The target was an Hpt domain-containing protein from Treponema sp.

Target sequence: MSYYKKAEWIRPSFNSKFTGNENMETFNRTLALEMVGDEAELLQELERSFVYDKIFDIKTLENLEATDKLEAAAYVHSFKGAARQIAAEKAAFSGQKLEDVLRGKAQGDLKELNSEFSSMLSEAIEIIRKDIE

Starting nanobody, numbered sequentially along the chain: EVQLVESGGGLVQPGGSLTLSCAASGFTFGDYIMAWYRQAPGKKRELVAAITGDGYPIYMDSVKGRFTISRDNAKNSVYLQMNSLRAEDTAVYYCARLTGPFGYSTSWGQGTLVTVSS

Predicted structure:
């Protein structure tokens, strides 16, 4: 069920314009376009970067977790930030949960959270890739 | 309160260079795409360049190869290095914080004037 037990983790910090706390999308294209000032060319460049240039590697993350959790948190932070800025809302939420655990701000199973974050990123990439094409 | 303060504008000859700076405050700087826009007299404000929170730069075709956008998240600052300036680059340049994941509208600085003239 819930990724976290605290009430604050069921209120995502994404666009309140639509007022739905549980309306996270794999890729919220309407919001993504708004976030770049309705500049379609900028959105296209961000989509290409997210899909082709910024490659998440779960083995890299696992190695960092074994050697330096703050470096692991920084790795997750970078991908979570990219997801947030393109309105890949589920991936961004999953990444925030994982980063919080790596930074000692929350409790959670790293193996489950790593897999979830990887999966949410992959799903976002597939949908966004179709938007490019 | 969101504040964006541009500096570095001025008069420069064609082929010259300027660096614009934007000091930001009042928000979590690293969470936002930052951008430079410009507005020439009688024209619509147009995007020049943008940079993601993690430093990925994006340029419009009119400035690609001549302008470089960068940011320093530790200093809450974004920069635009403008080289090989042309008369058509004359404009008021605005620093902008684009709508972030929190749904806030675009925030604008007051602008800094760049004049490229012989």
């Amino acid at each position: 069920m819930s990724y976290y037990k605290k009430a604050e983790w069921i209120r995502p910090s994404f666009n309140s314009k639509f007022t739905g706390n549980e309306n996270m999308e794999t890729f919220n294209r309407t919001l993504a376009l708004e976030m770049v000032g309705d500049e379609a060319e900028l959105l296209q460049e961000l989509e290409r970067s997210f899909v082709y240039d910024k490659i998440f590697d779960i083995k890299t993350l696992e190695n960092l977790e074994a050697t330096d959790k703050l470096e692991a948190a920084a790795y997750v932070h970078s991908f979570k930030g990219a997801a947030r800025q393109i309105a890949a809302e589920k991936a961004a939420f999953s990444g925030q949960k994982l980063e919080d655990v790596l930074r000692g701000k929350a409790q959670g199973d790293l193996k489950e959270l790593n897999s979830e974050f990887s999966s949410m990123l992959s799903e976002a990439i597939e949908i966004i890739r179709k938007d490019i094409e | 309160e969101v504040q964006l303060v541009e500096s570095g504008g001025g008069l420069v000859q064609p082929g010259g260079s300027l660096t614009l700076s934007c000091a930001a405050s009042g928000f979590t700087f690293g969470d936002y795409i930052m951008a430079w826009y410009r507005q020439a007299p009688g024209k619509k404000r147009e995007l020049v360049a943008a940079i993601t929170g993690d430093g990925y730069p994006i340029y419009m075709d009119s400035v690609k190869g001549r302008f470089t956008i960068s940011r320093d998240n530790a200093k809450n600052s974004v920069y635009l290095q403008m080289n090989s300036l042309r008369a058509e680059d004359t404009a008021v340049y605005y620093c902008a914080r684009l709508t972030g994941p929190f749904g806030y509208s675009t925030s604008w600085g007051q602008g800094t004037l760049v004049t490229v003239s012989s």

Every structure and binding outcome described here was computed, not measured.

The first mutant combined I58Y in the nanobody's CDR2 with G103I in CDR3. I58 had rested against the target's L42, E45 and L46, while G103 had no consistent partner. The mutant scored below the starting design and was dropped. It could not be placed reliably on the target, so no contacts explained the loss.

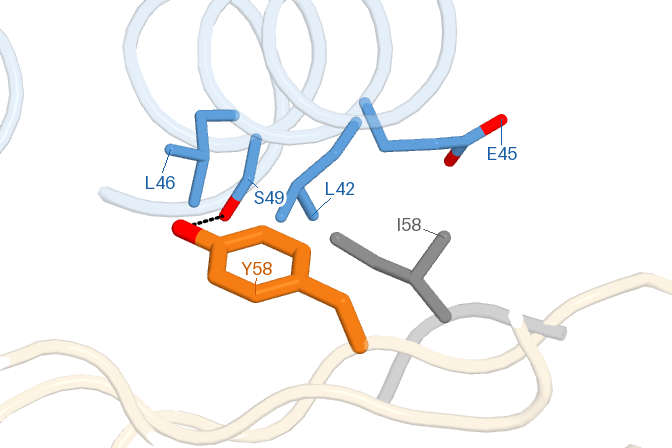
I58Y beside target L42, E45, L46 and S49, with the old side chain gray, the new one orange and target residues blue. Dashes in these pictures mark polar contacts in a single prediction; the text follows the consensus of the predictions, so the two can differ.

Next, A50W changed a framework residue lying against target L42, and G100K changed a CDR3 glycine that grazed target M35. Predicted binding was weaker than at the start. No dependable binding mode emerged; either larger side chain may have been hard to accommodate.

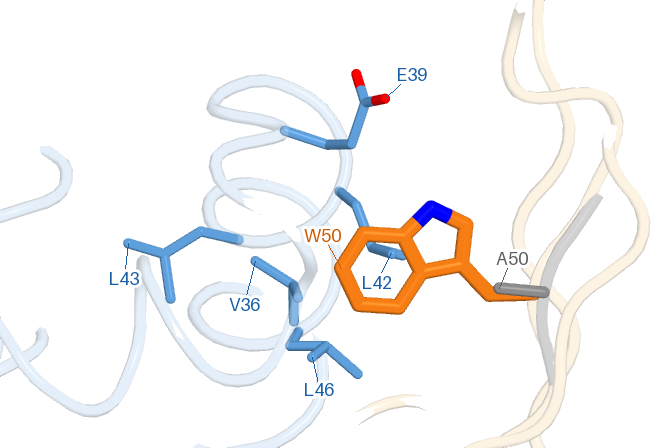
A50W, overlaid on the earlier design's pose, among target V36, E39, L42, L43 and L46.

P101F replaced a CDR3 proline that contacted target M35. This mutant outperformed the starting design in silico and became the best design so far. The phenylalanine reached target F18, L31, M35, R84, A87 and E89, although binder G53 lost its backbone hydrogen bond to target Q85. The broader packing may have helped, as may freeing the loop from proline's backbone constraint.

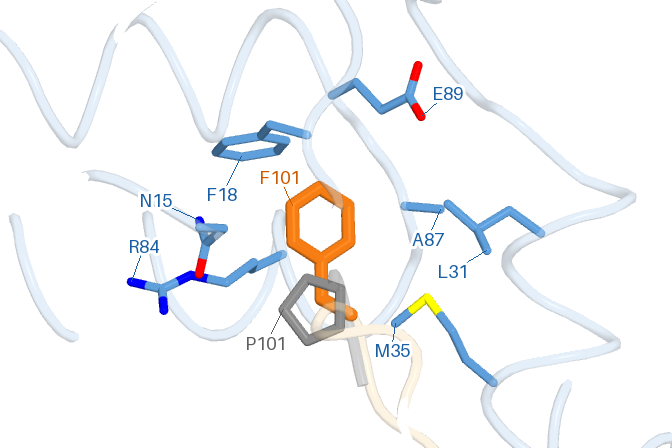
P101F with target F18, L31, M35, R84, A87 and E89.

On that background, I33W enlarged a CDR1 residue that had lain against target Q85 in the starting design. The mutant scored far below the best design so far. Its placement was uncertain, but a plausible explanation was too little room for tryptophan's rigid rings.

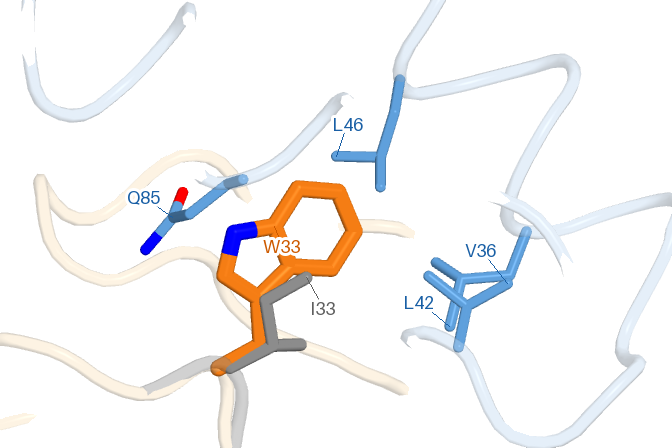
I33W, overlaid on the earlier design's pose, near target V36, L42, L46 and Q85.

G100D put an acidic side chain on the glycine whose backbone hydrogen-bonded to that of target M35. It underperformed in silico. The aspartate formed a salt bridge with target R84, but the backbone bond disappeared, as did framework contacts from Y37 to target E39 and from M60 to target E41. The new charge pair apparently could not repay those losses.

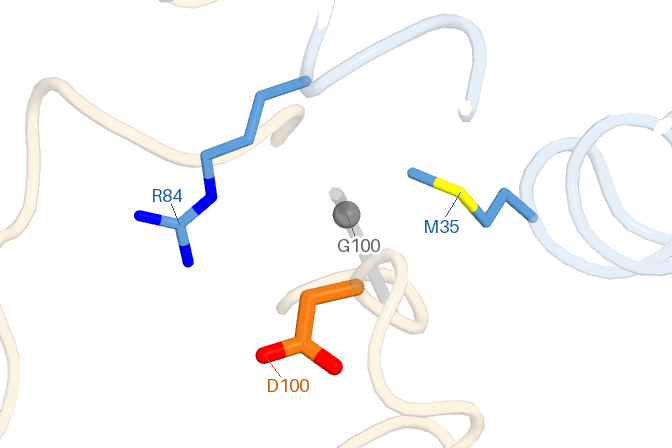
G100D near target M35 and R84, with the old binder overlaid on the new pose.

T99P and F102G came together in CDR3. T99 had hydrogen-bonded to the target backbone at E34 and M35, while F102 only brushed target N15 and R84. Predicted binding was stronger, and both mutations were kept. P99 lay against target M35 and G37, G102 skimmed target F14, and binder F101 let go of target F18. Proline restricts a backbone and glycine frees it, so a better loop shape may have outweighed the lost hydrogen bonds, though neither mutation was tested alone.

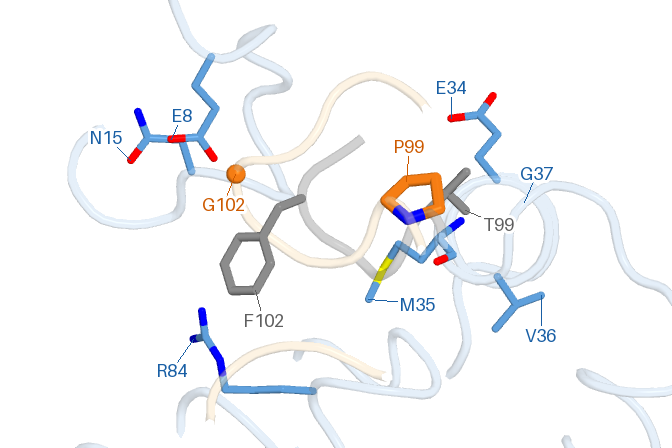
T99P and F102G with target N15, E34, M35, G37 and R84.

F101A removed the ring that now sat against target F14, M35 and R84. The mutant scored level with the best design so far, and F101 stayed. Alanine made only glancing contact with target F18, M35 and R84. This suggested that the earlier gain from P101F owed more to removing proline than to adding a ring.

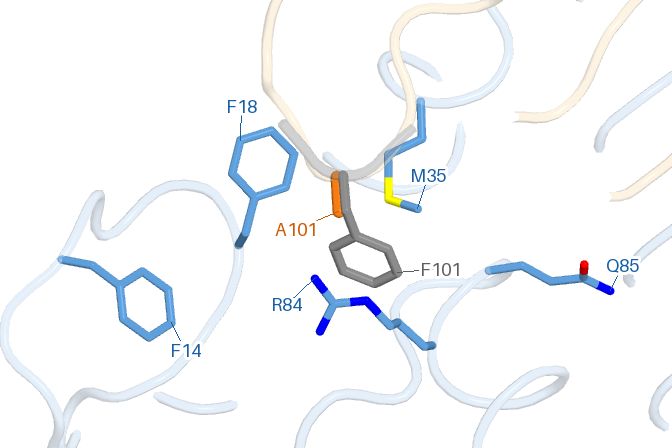
F101A with target F14, F18, M35, R84 and Q85.

Another mutant paired I33L with P99S. I33 was now in faint contact with target V36, L46 and Q85, and P99 rested on target M35 and G37. The pair underperformed the best design so far in silico. In a shifted pose, L33 met target L42 and S99 bonded to the backbone of target M35, but binder G100 lost its own bond there. Binder D61 also approached the like-charged target E41. Repulsion or a loosened loop may have contributed.

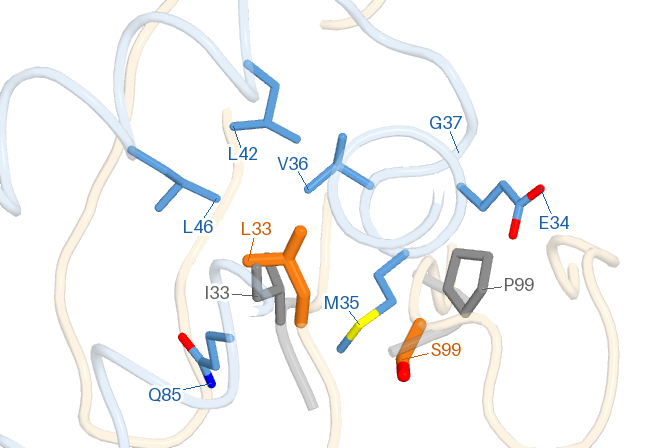
P99S and I33L with target M35, V36, G37, L42, L46 and Q85.

Y56L and G103Y followed. In CDR2, Y56 had contacted target S49 and hydrogen-bonded to target D53; G103 still lacked a regular partner. This mutant scored above the best design so far and replaced it. The nanobody settled differently, with L56 just reaching target S49, while Y103 leaned on target I10 and made a backbone hydrogen bond to target R11. Engaging this target loop plausibly outweighed the lost CDR2 bond, although the mutations' effects could not be separated.

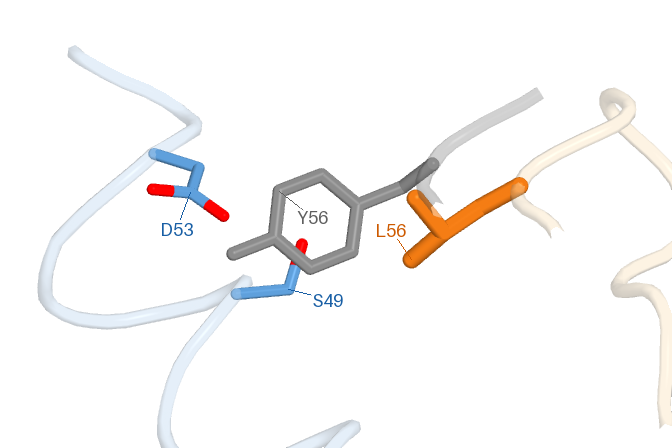
Y56L beside target S49 and D53.

L56R was then combined with F101P, changing the leucine that grazed target S49 and the phenylalanine resting on target R84. Predicted binding was far weaker. The pose moved, and R56 hydrogen-bonded to target S49 but sat near the positive target K54. P101 scarcely reached target R84, and binder G100 lost its backbone bond to target M35. Charge repulsion and proline's renewed constraint were both plausible causes.

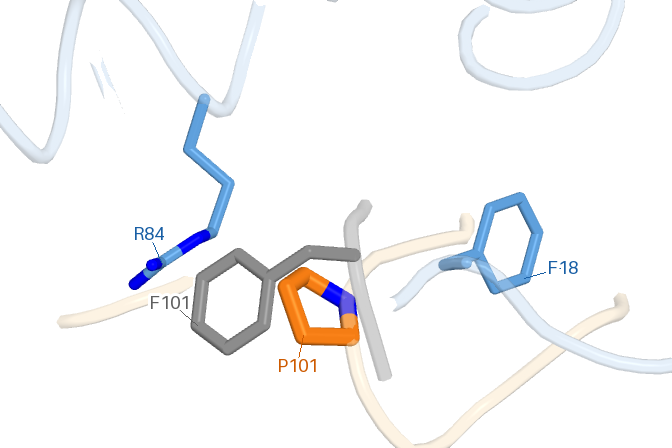
F101P near target F18 and R84, with the old binder overlaid on the new pose.

A50L and G102W enlarged the alanine against target L42 and the glycine that now shared a backbone hydrogen bond with target R11. The mutant underperformed by a wide margin in silico. L50 contacted target V36 and L42, and W102 met target F14, but the bond to R11 vanished. As the nanobody shifted, its Y37 also lost target E39. The added bulk seemed to gain local packing at the expense of overall fit.

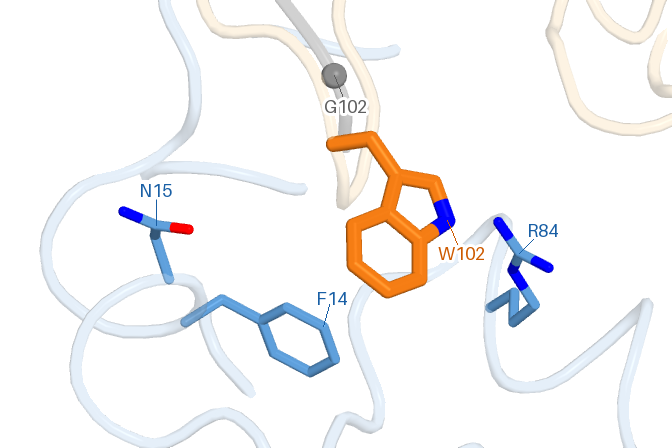
G102W with target F14, N15 and R84.

R97K altered a CDR3 residue without a stable target contact, alongside G100K at the glycine whose backbone bonded to target R11 and M35. Together they scored far below the best design so far. The pose changed, K97 remained unengaged, and K100 merely brushed target M35. Losing the glycine's backbone bonds was the likelier cause, though an indirect effect of R97K remained possible.

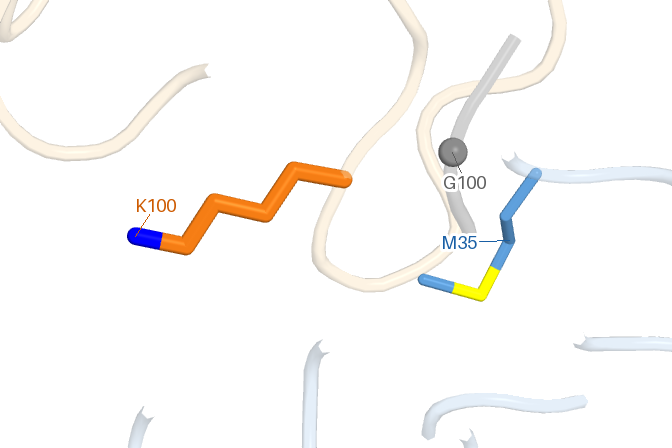
G100K beside target M35.

Y104Q replaced a CDR3 tyrosine that lay across target W9, I10 and R11 and bonded backbone to backbone with W9. Predicted binding weakened. Glutamine held no lasting contact, the nanobody moved, its G100 lost the bond to target M35, and its D61 neared target E41. The aromatic ring had probably helped hold CDR3 in register with the target loop.

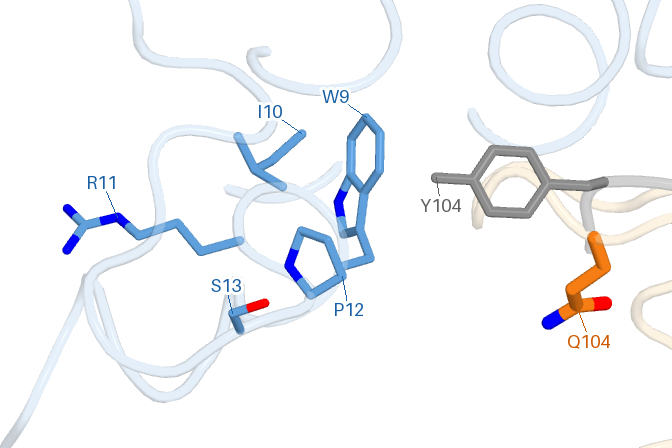
Y104Q along target W9, I10, R11, P12 and S13.

I58Y returned, this time with F101Y. I58 had been seated on target L42, E45 and L46, and F101 on target R84. Predicted binding was essentially unchanged, and neither mutation was kept. Y58 contacted target E41, L42 and E45, with a hydrogen bond to E41, while Y101 touched target M35 and R84. Both sites seemed able to house tyrosine in this background.

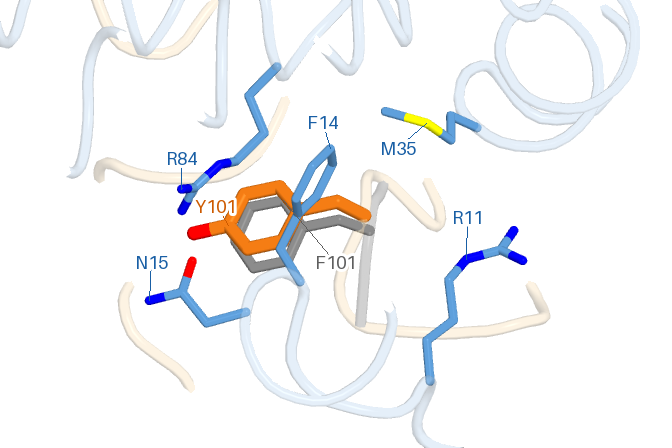
F101Y with target R11, F14, N15, M35 and R84.

G53Y and G100F each exchanged glycine for an aromatic residue. G53 in CDR2 had lightly touched target Q85, and the G100 backbone had bonded to target R11 and M35. The mutant scored far below the best design so far. In an altered pose, Y53 lay against target G81 and Q85, but F100 lost the backbone bonds and only skimmed target R84. This again suggested that position 100 needed glycine's small size or flexibility, though G53Y may have shared the blame.

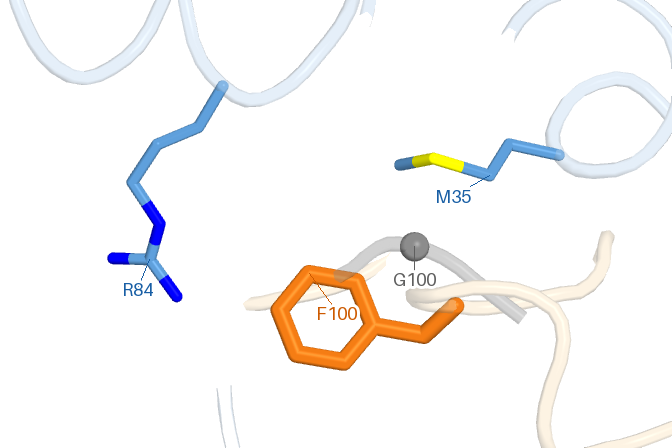
G100F near target M35 and R84.

L56I swapped the leucine in marginal contact with target S49 for its isomer. It underperformed in silico. Isoleucine touched that serine just as lightly, so the contacts did not explain the difference.

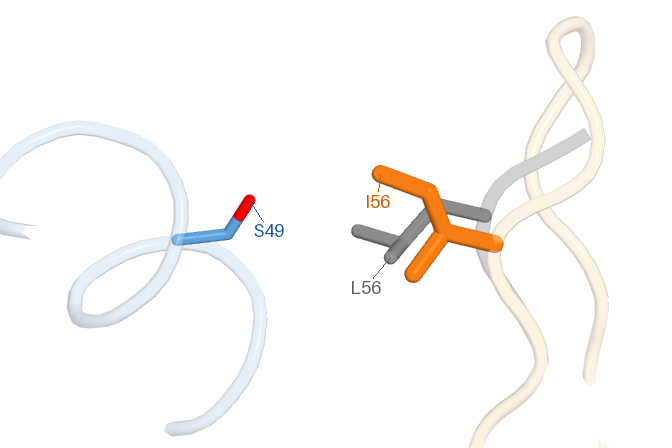
L56I beside target S49.

The best design overall carried Y56L, T99P, P101F, F102G and G103Y. It scored far above the starting nanobody, and its interface was predicted with confidence.

Final sequence: EVQLVESGGGLVQPGGSLTLSCAASGFTFGDYIMAWYRQAPGKKRELVAAITGDGLPIYMDSVKGRFTISRDNAKNSVYLQMNSLRAEDTAVYYCARLPGFGYYSTSWGQGTLVTVSS

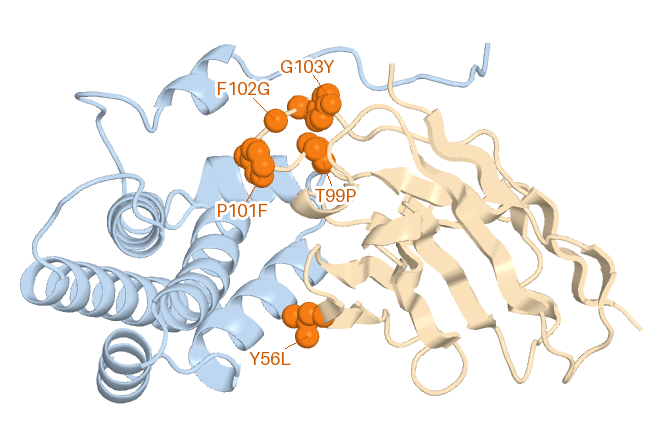
The final complex, with the target pale blue, the binder pale orange and side chains that differ from the start as orange spheres.

Against this target, the predictions favored a CDR3 whose backbone hydrogen-bonded to target W9, R11 and M35. Single mutations supported glycine at binder position 100, tyrosine at 104 and avoiding proline at 101, where phenylalanine and alanine fared alike. Proline at 99, glycine at 102, tyrosine at 103 and leucine at 56 were adopted in pairs, so their individual worth was less certain.

Around that loop, the favored binder set hydrophobic L47, A50 and I58 against target L42, and L98 against target V36. Its Y37 hydrogen-bonded to target E39, its M60 met target E41, and its I33 and T52 rested on target Q85. The predictions disfavored tryptophan at binder position 33 and, on evidence from paired mutations, bulk at 50, 53 or 102 and positive charge near target K54. Above all, they favored preserving the backbone bonds of binder G100, G102 and Y104 over gaining new side-chain contacts.